# Redesigning a minibinder for a DUF424 protein

The target was a protein from a mine drainage metagenome containing DUF424, a domain of unknown function. Its binding site lay mostly across beta strands, with greasy side chains mixed among polar and charged ones.

Target sequence: MAPDPVEPDLGYVMRVHRVRAEFLVAACDAELLGRDLPVGTAGRTVKVTPEFYGERRVTRDELLWALQRATIANLLGARTLRLAQEGGFVDPTDAGDLGGVPHAEIFAMLG

The starting binder was a helical protein of 94 residues: KKKKKKRKLKRLFEFLLIIVESEDDDDGDDDDKADFIELLKKLIKILDDDDDDDIDEIFDKLEEFEEKVKSVKNPALKEIAKIFIQILKMILNQ

Predicted starting complex, target first:
């Protein structure tokens, strides 16, 4: 029998950006793809794109494995942040939000 | 929280600066590369001043940077710039 649950465990998308020596993990709740989220002032938005966050659904274990290797992580969405917090990757005091959508940017080399 | 945000921003700008300075083999668009380097250095200097008003100035400079990215011909530089502009915007909102 397959070890992975189907729907809840595949609720994430993730893309790894390898820039020189950095291992940048961008991950978000899959349902957020395509949304425009508010940033800053004057009606500015950022779009949650598959070019940045990925298109392929990944499991909890795949996301956690990537976070263990990440030098930079950009995490978006309540489900994604809950998983990262449970895994010990996100300090709750460092999490913020974009229009009510939880967000965290993690730099492993900052300490 | 605000002190951590400034450190993250500075780290990110410095990282992008290193990438841009090392991205060679362009096809003659040295002016675009020099403009990016100059803008990034200004942004890092603003963060070093530790002035709360710098956030609005950073947003203004990011808009200028976004416009320049639209005309960038080097595909690797363009892609890297898009990635970090998005991250920067998300951090500034926090």
């Amino acid at each position: 029998m397959a070890p992975d649950p189907v729907e809840p465990d595949l609720g994430y998308v993730m893309r790894v950006h390898r820039v020189r020596a950095e291992f940048l993990v961008a991950a978000c709740d899959a349902e957020l793809l395509g949304r425009d989220l508010p940033v800053g002032t004057a009606g500015r938005t950022v779009k949650v794109t598959p070019e940045f966050y990925g298109e392929r659904r990944v499991t909890r274990d795949e996301l956690l494995w990537a976070l263990q290797r990440a030098t930079i992580a950009n995490l978006l969405g309540a489900r994604t942040l809950r998983l990262a917090q449970e895994g010990g990757f996100v300090d709750p005091t460092d999490a913020g939000d974009l229009g009510g959508v939880p967000h965290a940017e993690i730099f492993a080399m900052l300490g | 929280k605000k002190k951590k945000k400034k450190r993250k921003l500075k780290r990110l700008f410095e990282f992008l600066l290193i990438i841009v300075e090392s991205e060679d083999d362009d096809d003659g668009d040295d002016d675009d590369k020099a403009d990016f380097i100059e803008l990034l250095k200004k942004l890092i200097k603003i963060l070093d001043d530790d002035d709360d008003d710098d956030i609005d100035e950073i947003f203004d400079k990011l808009e200028e940077f976004e416009e320049k990215v639209k005309s960038v011909k080097n595909p690797a530089l363009k892609e890297i710039a898009k990635i970090f502009i998005q991250i920067l915007k998300m951090i500034l909102n926090q």

Binder helix 4 lay against target Phe52, Leu98 and His103, while helix 1 reached target Phe107 and helix 3 met target Arg44. All structures and binding effects described here were computed, not measured.

In each round, a script mutated the parent sequence, meaning the best binder so far. Mutations carried forward only when the variant outperformed that parent in silico.

## Round 1: Glutamine in place of Lys1, tryptophan in place of Met90

Binder Lys1 only grazed the target, whereas Met90, on helix 4, nestled against target Leu76, Leu98 and His103. The double mutant was a much poorer predicted binder and could not be placed reliably on the target. Tryptophan may have been too bulky, though the two mutations were not tested separately.

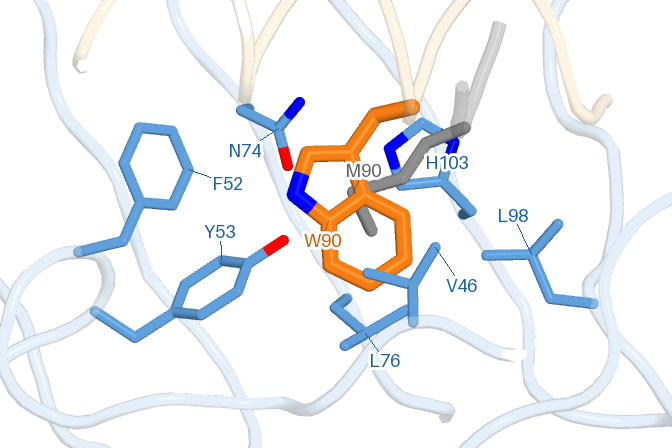
Tryptophan (orange) in place of Met90 (gray), with target residues including Leu76, Leu98 and His103 in blue. Dashes in these pictures mark polar contacts in a single prediction; the discussion ignores those that don't recur across predictions.

## Round 2: Valine in place of Ile83

Ile83, on binder helix 4, touched target His17 and Phe52. Shortening it to valine left predicted binding about the same. Valine kept both neighbors and added target Leu24, suggesting that a smaller branched side chain sufficed.

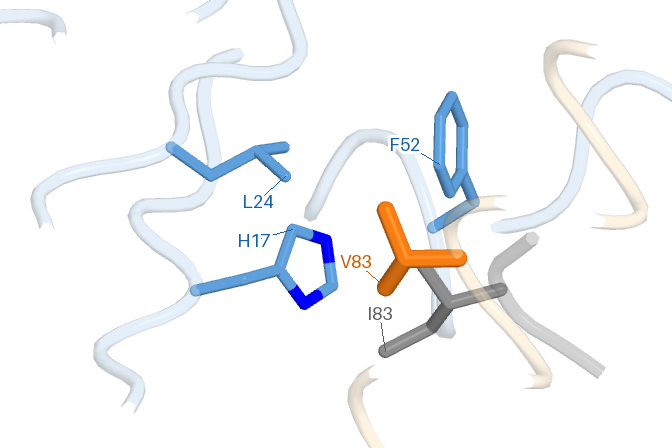
Valine in place of Ile83, beside target His17, Leu24 and Phe52.

## Round 3: Asparagine in place of Gln94

The binder's terminal residue, Gln94, hydrogen-bonded to target His103. The asparagine variant was a better predicted binder and became the parent sequence. Asn94 kept that bond, added one to the backbone of target Asp97 and touched target Gly96. The shorter residue probably fitted more neatly against this strand.

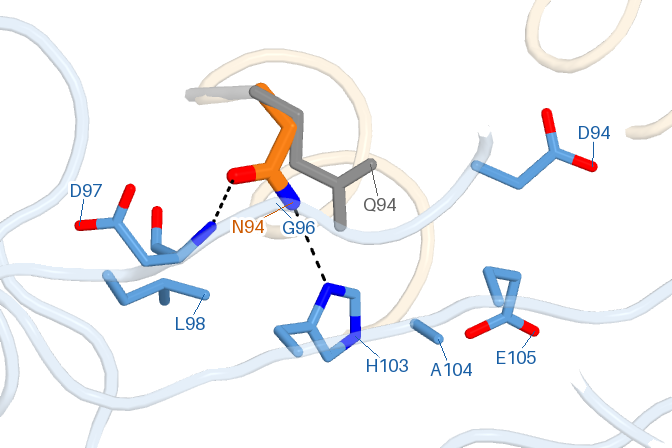
Asparagine in place of Gln94, near target Gly96, Asp97 and His103.

## Round 4: Serine in place of Asn94

Serine next replaced binder Asn94, the partner of target Gly96, Asp97 and His103. The variant roughly tied in silico, so asparagine stayed. Ser94 preserved both hydrogen bonds and leaned on target Leu98, implying that either small polar residue could serve.

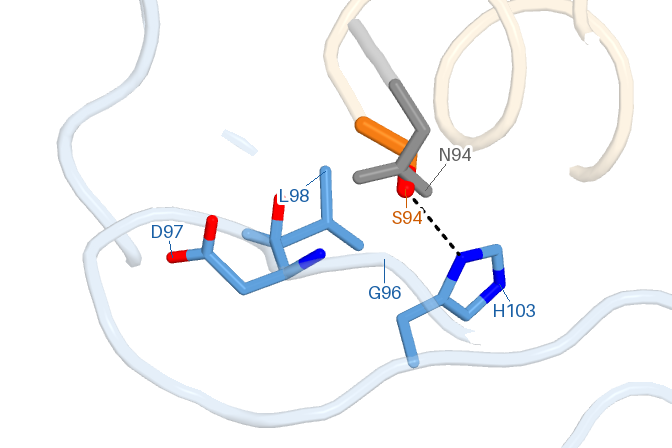
Serine in place of Asn94, with target Asp97, Leu98 and His103.

## Round 5: Asparagine in place of Ile87, arginine in place of Met90

On binder helix 4, Ile87 touched target Phe52 and Glu105, and Met90 met target Leu76, Leu98 and His103. Changing both gave a far poorer predicted binder with no dependable binding orientation. Burying polar and charged groups among greasy ones was probably costly, although each mutation's share was unknown.

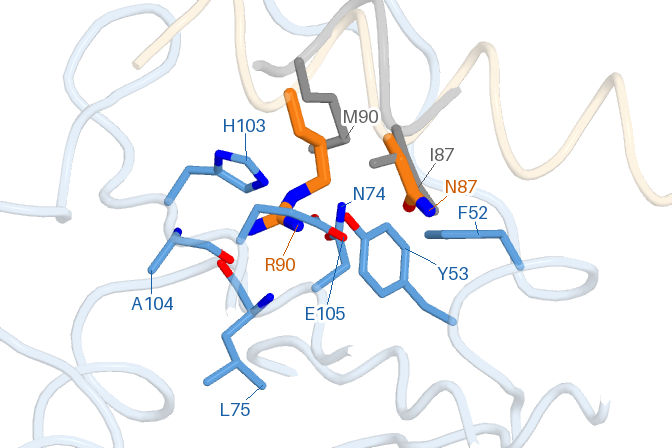
Asparagine in place of Ile87 and arginine in place of Met90, overlaid on the earlier design's pose near target Phe52, His103 and Glu105.

## Round 6: Arginine in place of Ile83

Binder Ile83, resting on target His17 and Phe52, became a long, positively charged arginine. This variant underperformed heavily in silico. Arg83 kept those neighbors and reached target Glu51 without forming a salt bridge, while binder Ile80 lost contact with target Val19. Since valine had been tolerated, extra length or unpaired charge was the likely problem.

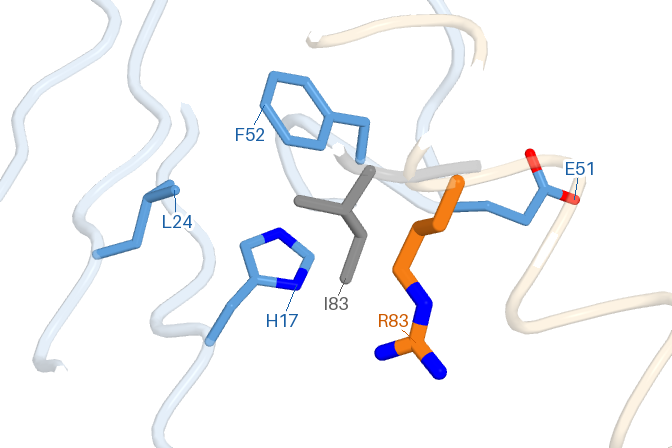
Arginine in place of Ile83, among target His17, Glu51 and Phe52.

## Round 7: Aspartate in place of Met90, phenylalanine in place of Asn93

Binder Met90 sat against target Leu76, Leu98 and His103. One turn along, Asn93 touched target Val39 and hydrogen-bonded to the target backbone at Gly40 and Asp97. The pair of mutations made a much poorer predicted binder. The binder shifted, Asp90 merely brushed target His103, and Phe93 found no stable partner. A short, charged residue plausibly could not replace methionine's packing.

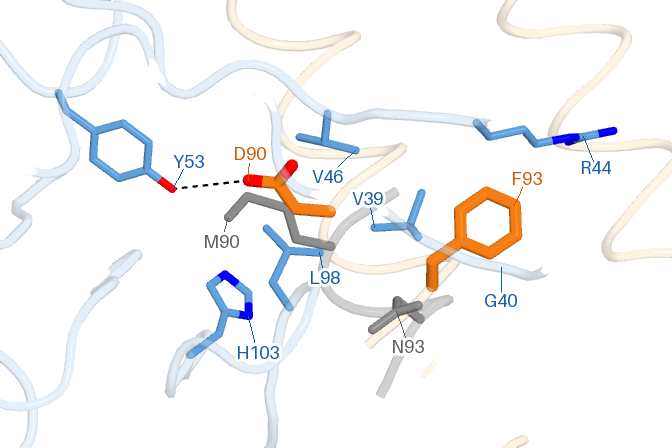
Aspartate in place of Met90 and phenylalanine in place of Asn93, with target Val39, Leu98 and His103.

## Round 8: Leucine in place of Ile87, asparagine in place of Met90

These mutations replaced binder Ile87, next to target Phe52 and Glu105, and binder Met90, next to target Leu76, Leu98 and His103. The result underperformed in silico. Leu87 instead met target Leu24, Ile72 and Asn74. Asn90 hydrogen-bonded to target Tyr53 and Asn74 but lost target Leu76. The new bonds apparently did not make up for the altered packing.

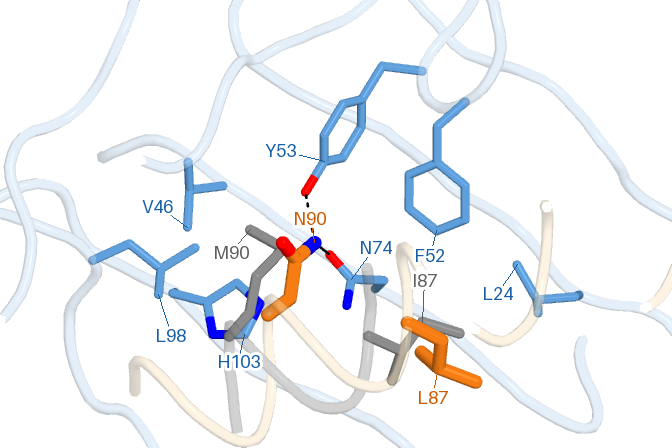
Leucine in place of Ile87 and asparagine in place of Met90, near target Leu24, Tyr53 and Asn74.

## Round 9: Phenylalanine in place of Arg11, histidine in place of Ile87

Arg11, on binder helix 1, touched target Leu110, while binder Ile87 touched target Phe52 and Glu105. Predicted binding hardly changed. Phe11 met target Met109, and His87 lay against target Leu24 and Phe52 while hydrogen-bonding to target Asn74. That bond may have offset the cost of burying a polar ring.

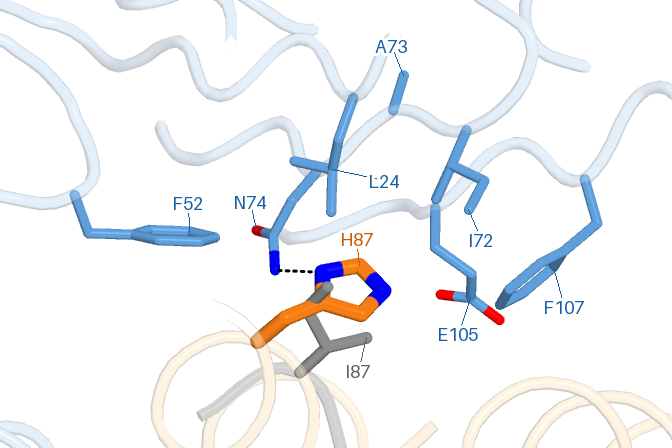
Histidine in place of Ile87, beside target Leu24, Phe52 and Asn74.

## Round 10: Glutamine in place of Lys8, proline in place of Phe15

On binder helix 1, Lys8 touched target Phe107 and hydrogen-bonded to the backbone of target Glu105, while Phe15 rested on target Glu22. The variant came out about level in silico. Gln8 kept only the Phe107 contact, and Pro15 had no lasting partner. Proline usually strains a helix, but binder Leu12 gained contacts with target Glu22 and Ile72, perhaps compensating.

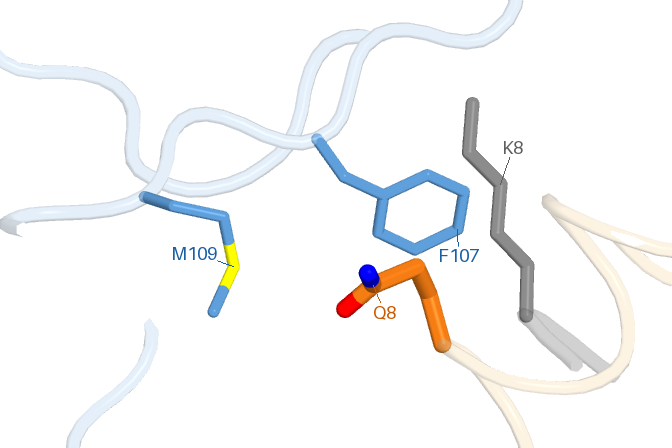
Glutamine in place of Lys8, with the old binder overlaid on the new pose near target Phe107 and Met109.

## Round 11: Isoleucine in place of Phe59

Phe59, on binder helix 3, covered Val39, Gly40 and Arg44 in a target loop. With isoleucine there, the design was a poorer predicted binder. Ile59 made no consistent contact, and binder Asp60 and Glu63 lost their salt bridges to target Arg44. The larger ring probably helped hold this loop in position.

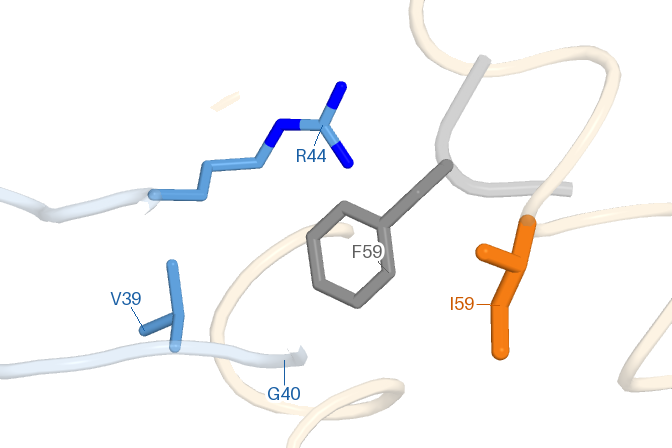
Isoleucine in place of Phe59, with target Val39, Gly40 and Arg44.

## Round 12: Leucine in place of Ile87

Binder Ile87, the neighbor of target Phe52 and Glu105, was now mutated alone. The leucine variant underperformed in silico. Leu87 touched target Leu24, Phe52, Ile72 and Asn74 but lost Glu105. Histidine had also lost that contact in a variant that tied, so leucine's shape, without a compensating hydrogen bond, was a likelier cause. This mutation could also have explained the decline in round 8.

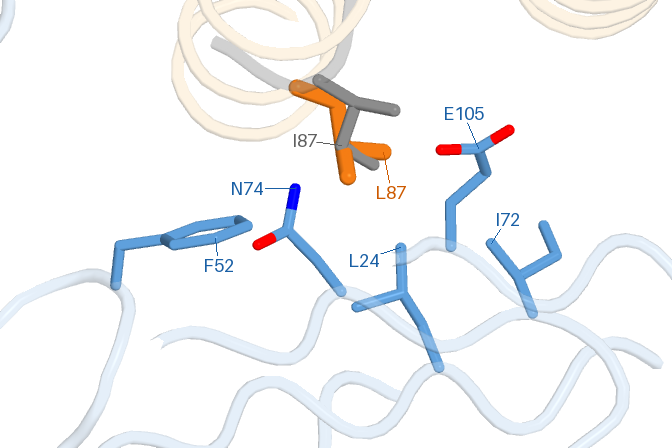
Leucine in place of Ile87, among target Leu24, Phe52, Ile72 and Glu105.

## Round 13: Isoleucine in place of Arg11

Binder Arg11, which touched target Leu110, became a nonpolar isoleucine. The variant was neither a better nor a poorer predicted binder. Ile11 reached both Phe107 and Leu110 on the target, suggesting that extra packing here mattered little.

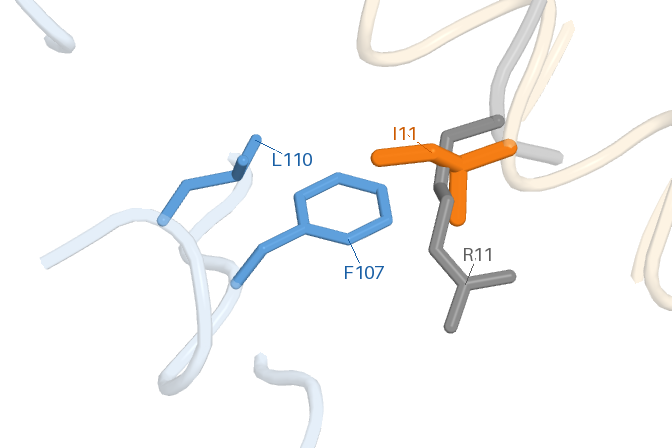
Isoleucine in place of Arg11, beside target Phe107 and Leu110.

## Round 14: Glutamate in place of Phe59, leucine in place of Met90

Binder Phe59 lay over target Val39, Gly40 and Arg44, and binder Met90 against target Leu76, Leu98 and His103. The double mutant underperformed by a wide margin in silico. Glu59 only skimmed target Thr41, and Leu90 fell short of target Leu76. Loosening two patches at once probably compounded the loss.

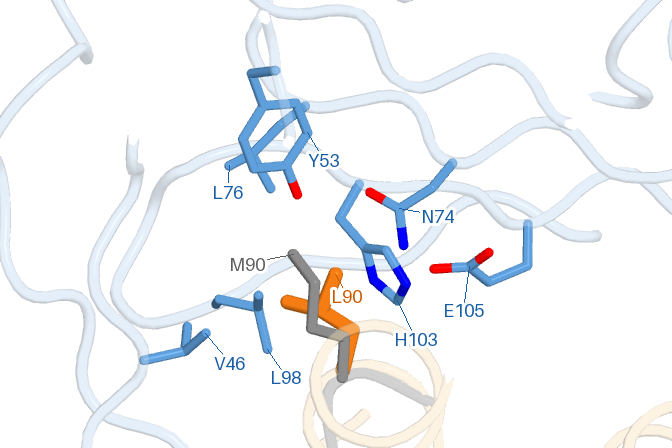
Leucine in place of Met90, with target Leu76, Leu98 and His103.

## Round 15: Leucine in place of Ile91, phenylalanine in place of Asn93

On binder helix 4, Ile91 touched target Glu105 and Phe107. Asn93 touched target Val39 and hydrogen-bonded to the target backbone at Gly40 and Asp97. The variant outperformed the parent sequence in silico, and both mutations carried forward.

Leu91 kept only target Glu105, while Phe93 gave up the hydrogen bonds and lay against target Val39 and Gly40. Covering this loop with a ring may have helped, but neither mutation was isolated. Phe93 had also appeared in round 7, which pointed toward Asp90 as the trouble there.

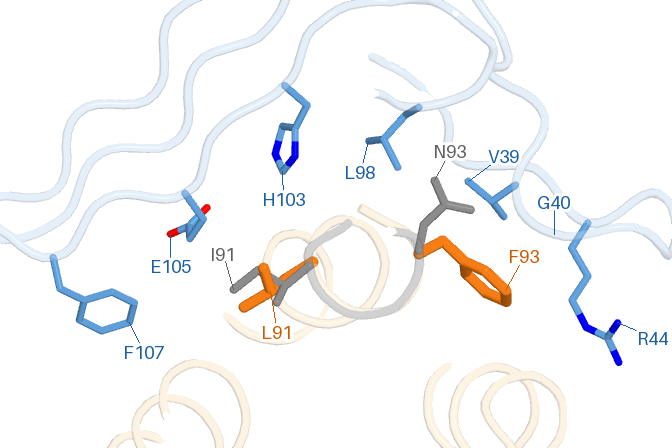
Leucine in place of Ile91 and phenylalanine in place of Asn93, near target Val39, Gly40 and Glu105.

## Round 16: Isoleucine in place of Phe15

Phe15, on binder helix 1, leaned on target Glu22. Isoleucine gave a better predicted binder and was kept. Ile15 touched the same residue, while distant binder Asn94 gained target Leu98 and some other contacts disappeared. The contacts did not clearly explain the gain.

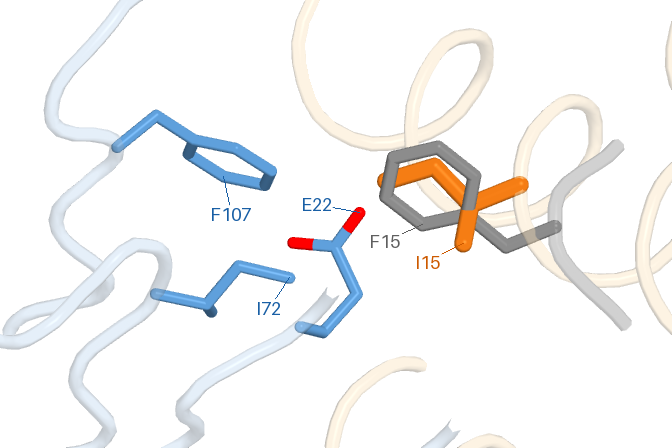
Isoleucine in place of Phe15, with target Glu22, Ile72 and Phe107.

## The resulting design

The best design carried Ile15, Leu91, Phe93 and Asn94. It was a far better predicted binder than the starting sequence, with a confidently modelled interface.

Final sequence: KKKKKKRKLKRLFEILLIIVESEDDDDGDDDDKADFIELLKKLIKILDDDDDDDIDEIFDKLEEFEEKVKSVKNPALKEIAKIFIQILKMLLFN

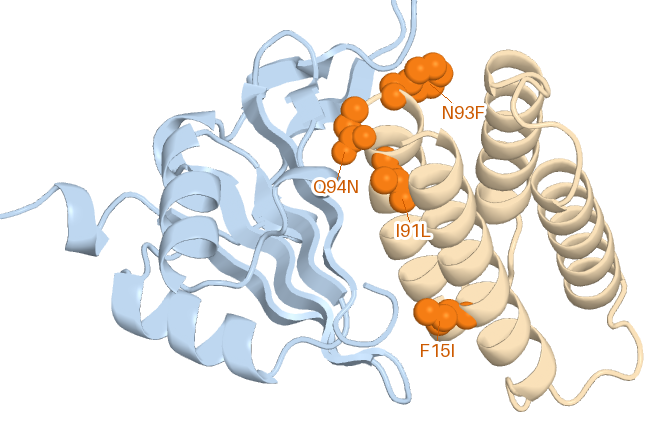
The whole final complex, with the target pale blue, the binder pale orange and side chains that differ from the start as orange spheres.

## What this target wanted from a binder

The predictions favored a nonpolar face on binder helix 4. That meant a compact isoleucine or valine at position 83 and isoleucine at 87, where histidine was also tolerated in a double mutant. Methionine at 90 reached target Leu76, Leu98 and His103. Every variant lacking it underperformed in silico, although each carried a second mutation.

Around that core, the predictions favored binder Phe59 against the target's Val39 to Arg44 loop, with acidic neighbors to pair with the arginine. They also favored binder Leu91 and Phe93 together, isoleucine at 15, and a small polar residue at 94 to hydrogen-bond with target His103. Binder position 11 was forgiving.

The choices to avoid, by these predictions, were arginine at binder position 83, leucine at 87, loss of the ring at 59 and, probably, a charged or very bulky side chain at 90.